Client: The target is a predicted nucleic acid-binding protein with a PIN domain, from Cyclobacteriaceae.

Target sequence: MNRILFDANVLLDFFLERNSQPEKIEKLFDLVDDKKIEGFVTLSILQICSYYLTRAKGLVVTKGILEMVILKFQLLQGSRKTVLNALKSDQQDIEDAIHYFIALENEMDAIVTLDKEFLRLSSPYLPIYSPINLLAKLS

Starting minibinder: MSILFKVYLKLTKAVLKESAKNKRLIAYLMKFSIREARKTGAGIQAVKETLKEVRETMEGIDAEMVKQAEKFMAWADEVEEEIKRRQ

Predicted complex (target, then binder):
Amino acid sequence: MNRILFDANVLLDFFLERNSQPEKIEKLFDLVDDKKIEGFVTLSILQICSYYLTRAKGLVVTKGILEMVILKFQLLQGSRKTVLNALKSDQQDIEDAIHYFIALENEMDAIVTLDKEFLRLSSPYLPIYSPINLLAKLS
Amino acid sequence: MSILFKVYLKLTKAVLKESAKNKRLIAYLMKFSIREARKTGAGIQAVKETLKEVRETMEGIDAEMVKQAEKFMAWADEVEEEIKRRQ
């Protein structure tokens, strides 16, 4: 278990201090910093973070946070095939389905999210964890 | 100092203006910076200067942040001594 896609709500929970699982999210950031795991985001995850962080913290701080994120995390890309696979699935949330197939096709070991509906997409092929459950799996 | 390390120190200074909204972020950035200086043997003085700025900015405003900054400063002093012993 090494390659982890981080959903936008995990990053936002930490940076906006929404305090869902703050110590667990910080521990995951420590593991990425220490290269114990590889953290990944998509371009759309960065765009989502940009929107909410700019409204809450202003442009200067947001640029600093996003610079830190892109220097710390690796960027995943999807393809035409990714989108077509997502659209063939029975998933009602197309955005979650696209991220699921991006992660699967890029050989992610897991997704970490705070979104209960995204957690329900978890499978033996690609497990999806909350921050606390991911840390339990990594220990 | 790496580019990421410099970004962490710069971001710490940028968020001090609204420190009550950024307490966890500041703590995380300073922890990383001390660990990175320990690992690389570089940048410990920049870390200590940034910690001093955190403490001075929060003095009289947020006693918890001052205590946290002082704990990080003590740790940074230990790391500095460790680095000197390697040389």
């Amino acid at each position: 278990m090494n390659r982890i896609l981080f959903d936008a709500n995990v990053l936002l929970d930490f940076f906006l201090e929404r305090n869902s699982q703050p110590e667990k999210i910080e521990k995951l950031f420590d593991l990425v910093d220490d290269k114990k795991i590889e953290g990944f985001v998509t371009l759309s995850i960065l765009q989502i973070c940009s929107y909410y962080l700019t409204r809450a913290k202003g442009l200067v701080v947001t640029k600093g946070i996003l610079e830190m994120v892109i220097l710390k995390f690796q960027l995943l890309q999807g393809s035409r095939k990714t989108v077509l696979n997502a659209l063939k699935s029975d998933q009602q949330d197309i955005e979650d389905a696209i991220h699921y197939f991006i992660a699967l096709e890029n050989e992610m070991d897991a997704i970490v999210t705070l979104d209960k509906e995204f957690l329900r997409l978890s499978s033996p092929y690609l497990p999806i964890y909350s921050p606390i459950n991911l840390l339990a799996k990594l220990s | 100092m790496s580019i990421l390390f410099k970004v962490y120190l710069k971001l710490t200074k940028a968020v001090l203006k609204e420190s009550a909204k950024n307490k966890r972020l500041i703590a995380y950035l300073m922890k990383f910076s001390i660990r990175e200086a320990r690992k690389t043997g570089a940048g410990i003085q920049a870390v200590k200067e940034t910690l001093k700025e955190v403490r001075e900015t929060m003095e009289g405003i947020d006693a918890e942040m001052v205590k946290q900054a002082e704990k990080f400063m003590a740790w940074a002093d230990e790391v500095e001594e460790e680095i000197k012993r390697r040389q």

Consultant: All structures and binding effects here are computed, not measured.

Client: What does F32Y do in the binder's helix 2?

Consultant: Computed binding holds level, so the parent stays. Either ring rests against target D33. Binder Y8 gains a hydrogen bond to target K72, without evident benefit.

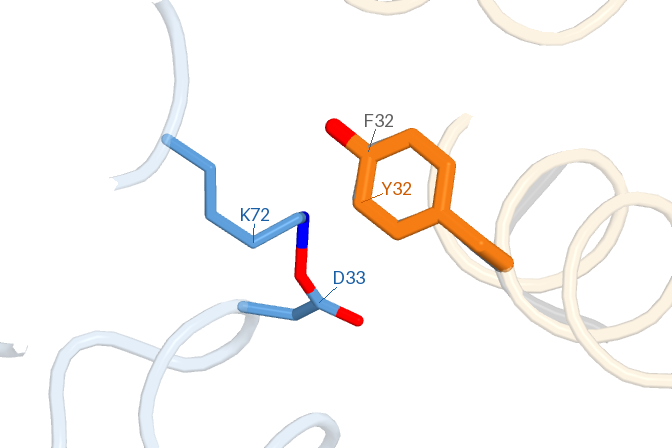
F32Y with target D33 and K72, showing the old side chain in gray, the new one in orange and target residues in blue. In every panel, a dashed line is a polar contact in that particular model; the text goes by what most predictions agree on, which may be fewer bonds.

Client: And K39R, farther along that helix?

Consultant: It ties with the parent in silico and is not kept. Lysine only grazes target D33, and arginine, also positive, finds no lasting partner.

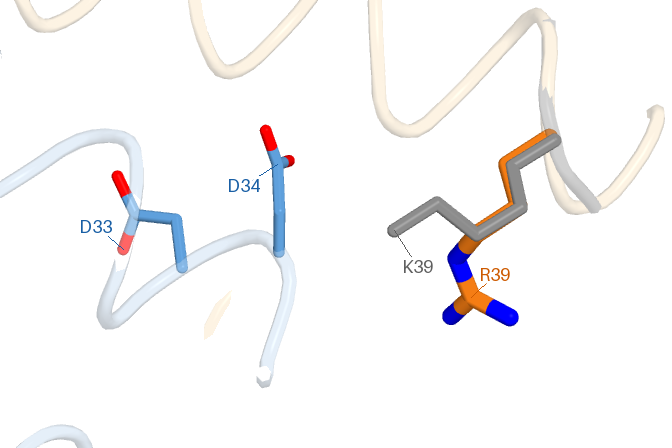
K39R with target D33 and D34.

Client: How about Y28L, also in helix 2?

Consultant: This mutation is expected to help, and the mutant becomes the parent. Leucine keeps tyrosine's contacts with target F14, E26 and F29 but gives up its hydrogen bonds to D33 and K72. This partly aromatic patch may prefer a compact hydrophobic side chain. Binder L4 also shifts from target M68 to K72, and binder L11 reaches target V61.

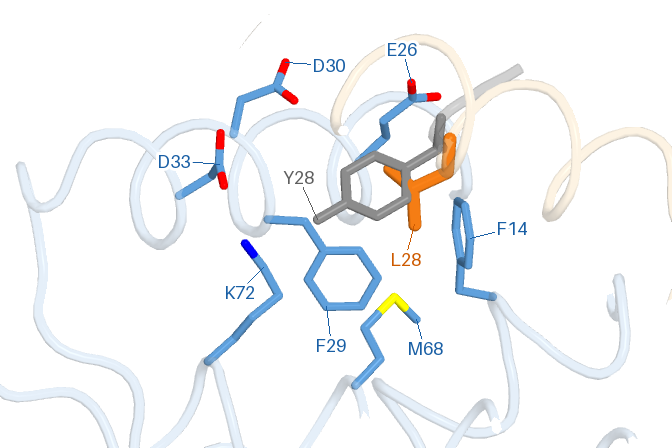
Y28L with target F14, E26, F29, D33 and K72.

Client: What happens with R24F, a turn earlier?

Consultant: Computed binding goes down, so R24 stays. Arginine hydrogen-bonds to target N19 and the backbone of D13 and F14. Phenylalanine lies against target F14, P22 and E23, but its ring cannot replace those bonds, which probably explains the loss.

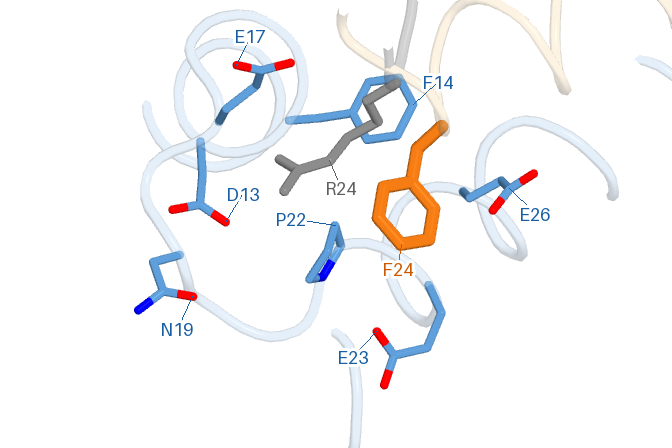
R24F with target D13, F14, E17, N19, P22 and E23.

Client: What about A63P in helix 4?

Consultant: It is predicted to be neutral and is left out. Neither alanine nor proline engages the target from there.

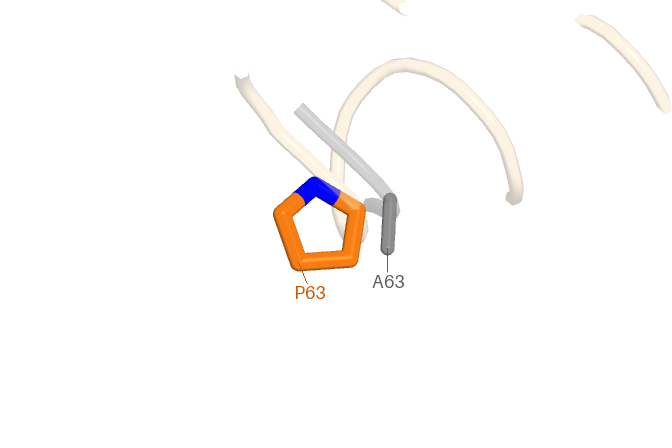
A63P, with no target residue near enough to show.

Client: And L25N in helix 2?

Consultant: The mutant underperforms badly in silico. Leucine sits against the target's hydrophobic F15 and I65, whereas with asparagine the binder cannot be placed reliably. A polar amide likely suits that surface poorly, though there are no dependable new contacts to inspect.

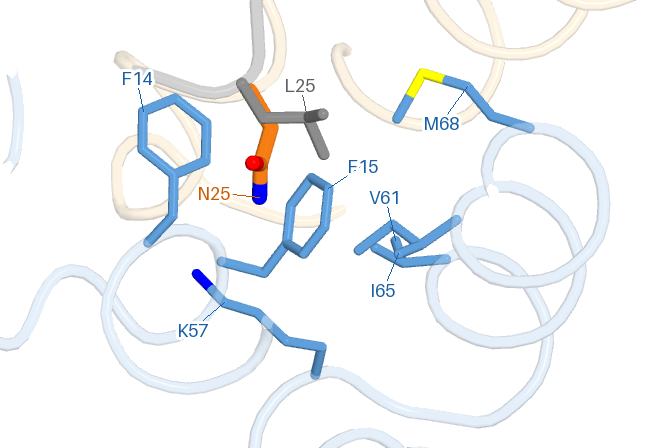
L25N with target F14, F15 and I65.

Client: How does I3R fare in helix 1?

Consultant: Computed binding goes up, and I3R joins Y28L in the parent. Isoleucine touches target L71; arginine preserves that contact and adds a salt bridge to target E67. Its hydrocarbon stem and charged tip seem to suit this pair of nonpolar and acidic neighbours. Other contacts shift too, including a new salt bridge between binder E18 and target K57.

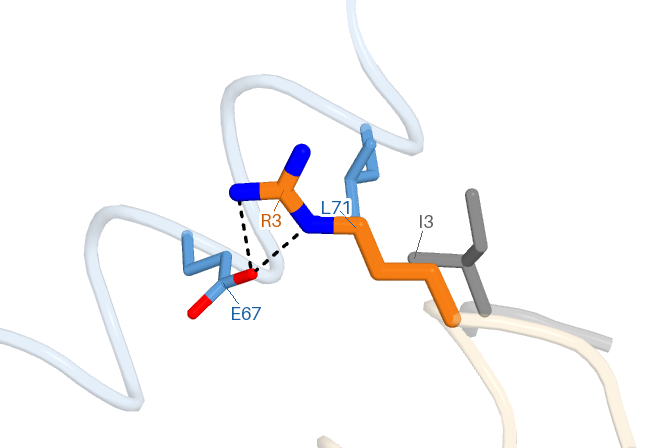
I3R with target E67 and L71.

Client: What about L4A, next door?

Consultant: That is expected to hurt a great deal. Leucine spans target M68, L71 and K72, while alanine merely brushes L71. Binder V7 picks up L71, but apparently cannot make up for the missing hydrophobic bulk.

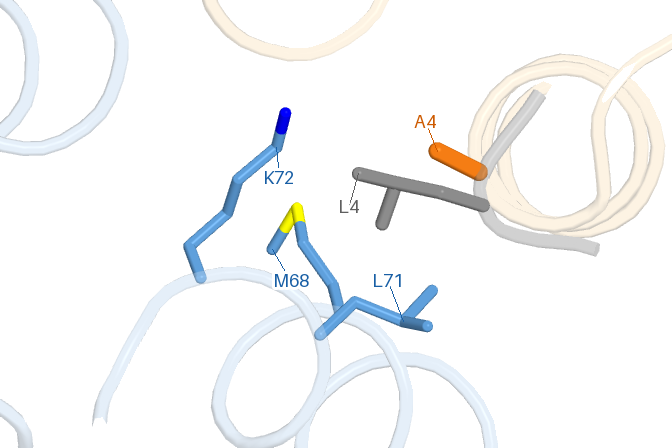
L4A with target M68, L71 and K72.

Client: And V7K, a turn along helix 1?

Consultant: Computed binding goes down sharply. Valine nestles against target E67 and M68, and the lysine mutant has no trustworthy bound arrangement. Although E67 might look like a partner for lysine, the site probably needs something short and nonpolar.

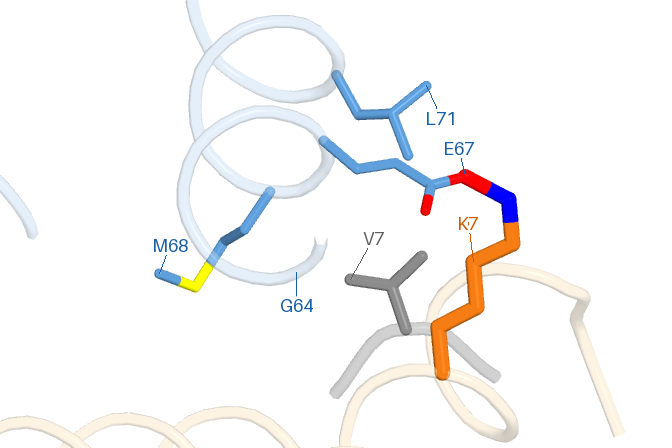
V7K with target G64, E67, M68 and L71.

Client: Back in helix 2, what does L25M do?

Consultant: It underperforms the parent in silico by a wide margin. In this parent, leucine meets target F14 and F15; methionine meets F15 and I65. Those contacts hardly explain so large a loss, but a flexible, unbranched chain may fit less well than leucine.

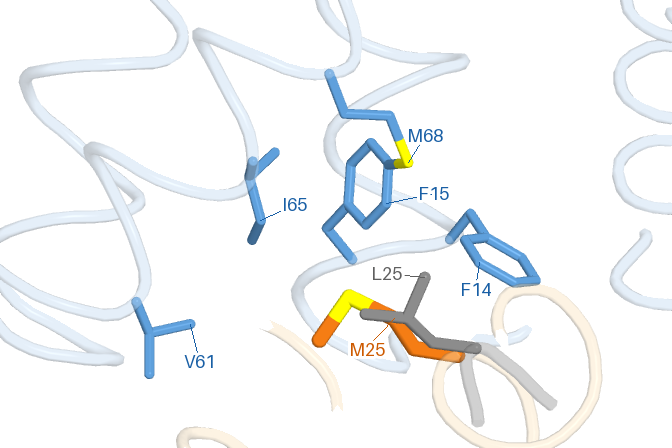
L25M with target F14, F15 and I65.

Client: How about L4Q in helix 1?

Consultant: Computed binding goes far down. Glutamine still touches target L71 and hydrogen-bonds to K72, but both it and binder L11 are out of contact with target M68. Taken with L4A, this suggests that position 4 needs nonpolar character as well as size.

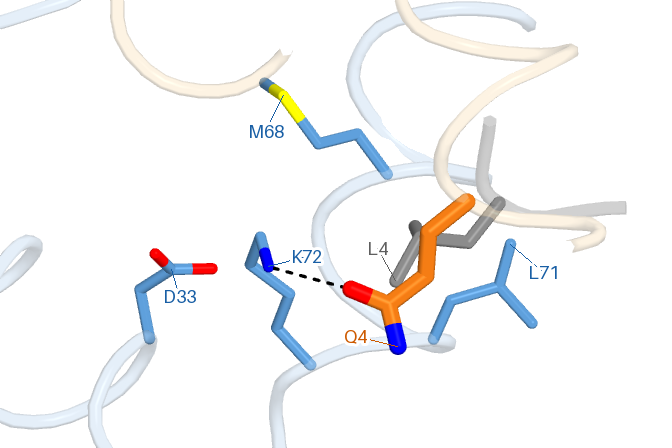
L4Q with target M68, L71 and K72.

Client: What of E18Q, in the loop between helices 1 and 2?

Consultant: The mutation is expected to hurt severely. Both residues touch target V61, but glutamate's salt bridge to target K57 gives way to a hydrogen bond with that residue's backbone. Losing the charge may be the cause, although binder L11 and N22 also change contacts.

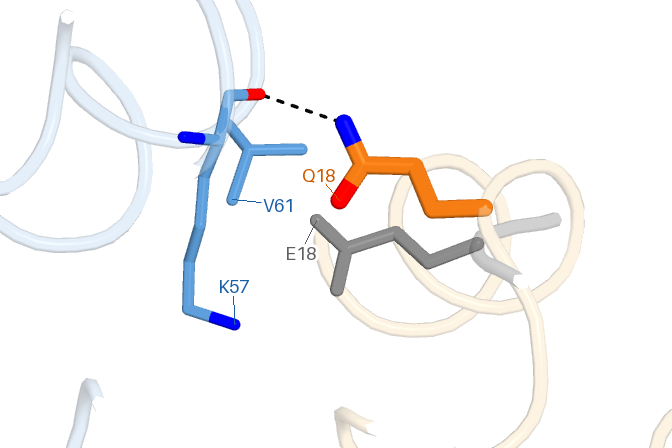
E18Q with target K57 and V61.

Client: And L25Y in helix 2?

Consultant: In silico it underperforms heavily, so L25 stays. Where leucine contacts target F14 and F15, tyrosine reaches F15, G64, I65 and M68. Meanwhile binder V7 loses target M68, and binder L11 loses both I65 and M68. The larger ring appears to make its contacts at the expense of helix 1.

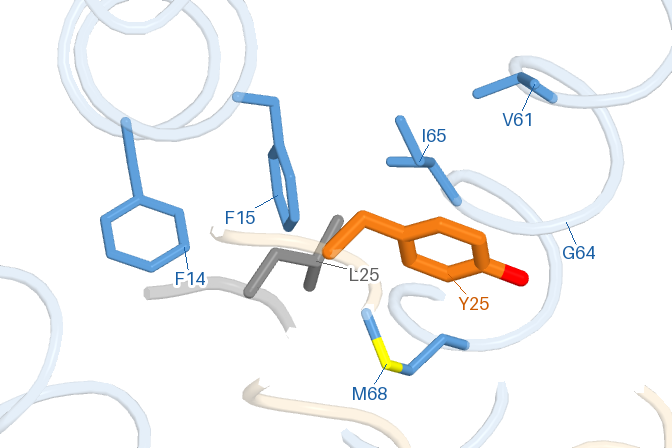
L25Y with target F14, F15, G64, I65 and M68.

Client: What does S19P do at the start of helix 2?

Consultant: This mutant outperforms the parent in silico and replaces it. Neither serine nor proline holds a contact with the target, so the effect looks indirect: proline's rigid ring often suits a helix's first turn and may set the adjoining loop. Binder K21 gains hydrogen bonds involving backbone atoms with target A56 and K57, and binder V15 regains target V61. Binder E18 lets go of target K57 and V61, so its salt bridge is not needed in every setting.

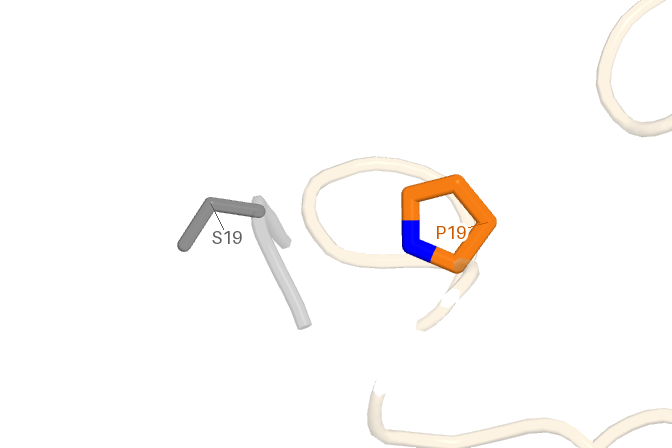
S19P, with the old binder overlaid on the new pose and no target residue near enough to show.

Client: How does L4A in helix 1 fare in this parent?

Consultant: Computed binding goes down again, though less steeply. Leucine's contacts with target L71 and K72 shrink to a glancing touch on L71, which again points to a need for bulk. L4 stays.

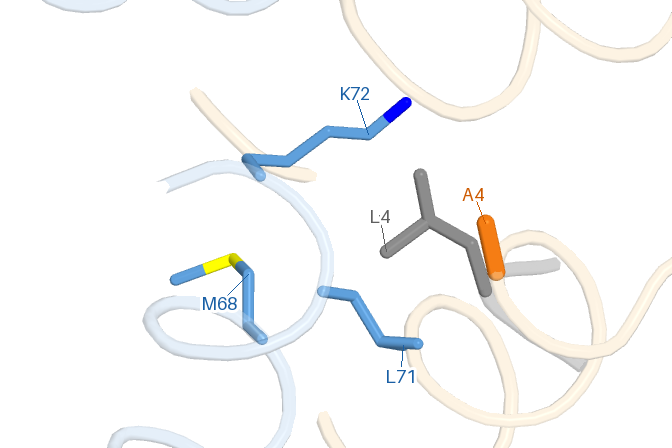
L4A with target M68, L71 and K72.

Client: And its neighbour, F5L?

Consultant: No real change is predicted, and the parent stands. Neither side chain has a persistent target partner. Binder K21 loses its bond to the backbone of target A56 at no apparent cost.

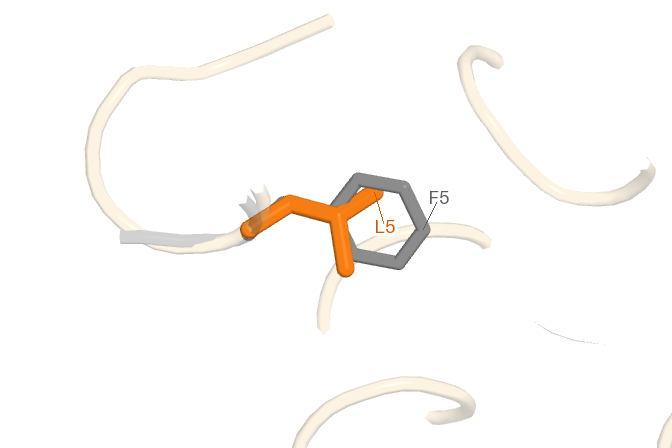
F5L, with no target residue close enough to draw.

Client: What about K23V in helix 2?

Consultant: Computed binding is about the same, so it is not adopted. Both residues hydrogen-bond to target E17 through their own backbone, which is presumably why the side chain can change.

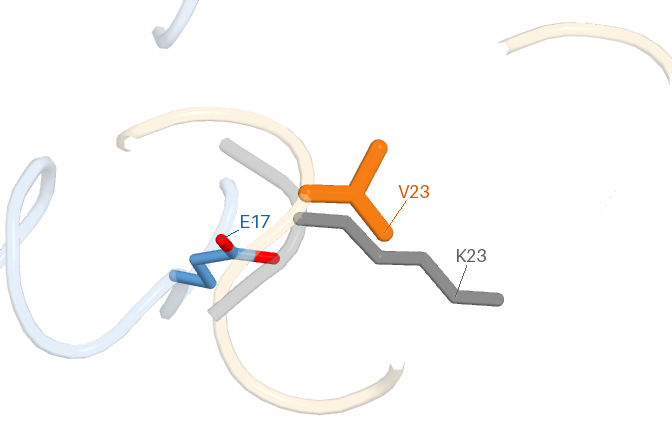
K23V with target E17.

Client: Which design comes out best overall?

Consultant: The one carrying I3R, S19P and Y28L. It far outperforms the starting design in silico, and its interface is predicted with confidence.

Final sequence: MSRLFKVYLKLTKAVLKEPAKNKRLIALLMKFSIREARKTGAGIQAVKETLKEVRETMEGIDAEMVKQAEKFMAWADEVEEEIKRRQ

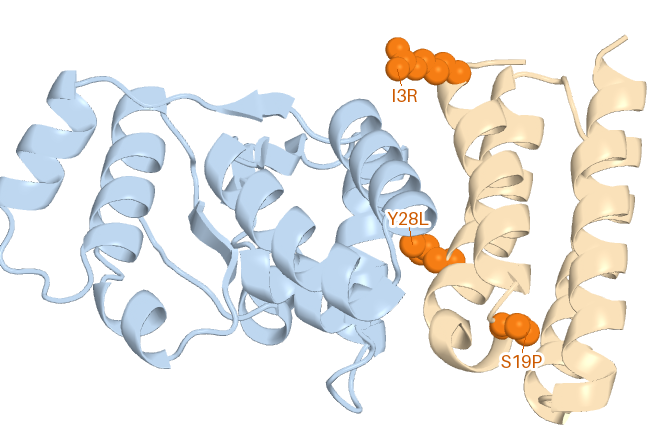
The whole final complex, with the target in pale blue, the binder in pale orange and side chains that differ from the start as orange spheres.

Client: So what does this target want from a binder?

Consultant: The predictions favor a closely fitted hydrophobic core spread over two helices. On helix 1, binder L4, V7, L11 and V15 cover the target helix running from V61 to K72. Position 4 seems to need nonpolar bulk, and valine is much preferred to lysine at 7. On helix 2, leucine is favored at 25, against target F15 and I65, and over tyrosine at 28, against target F14 and E26.

Around that core, they favor arginine at 3, pairing with target E67, and at 24, bonding to the backbone of target D13 and F14. At the turn between the helices, they prefer glutamate to glutamine at 18, compared only before S19P, and proline to serine at 19. Binder K31, R35 and K39 form modelled salt bridges with the target's acidic E26, D30, D33 and D34, though no mutant tests removing those charges.

The changes predicted to be worth avoiding are a small or polar residue at 4, lysine at 7, phenylalanine at 24, and a polar, unbranched or bulky aromatic replacement at 25, where shape appears to matter as much as hydrophobicity.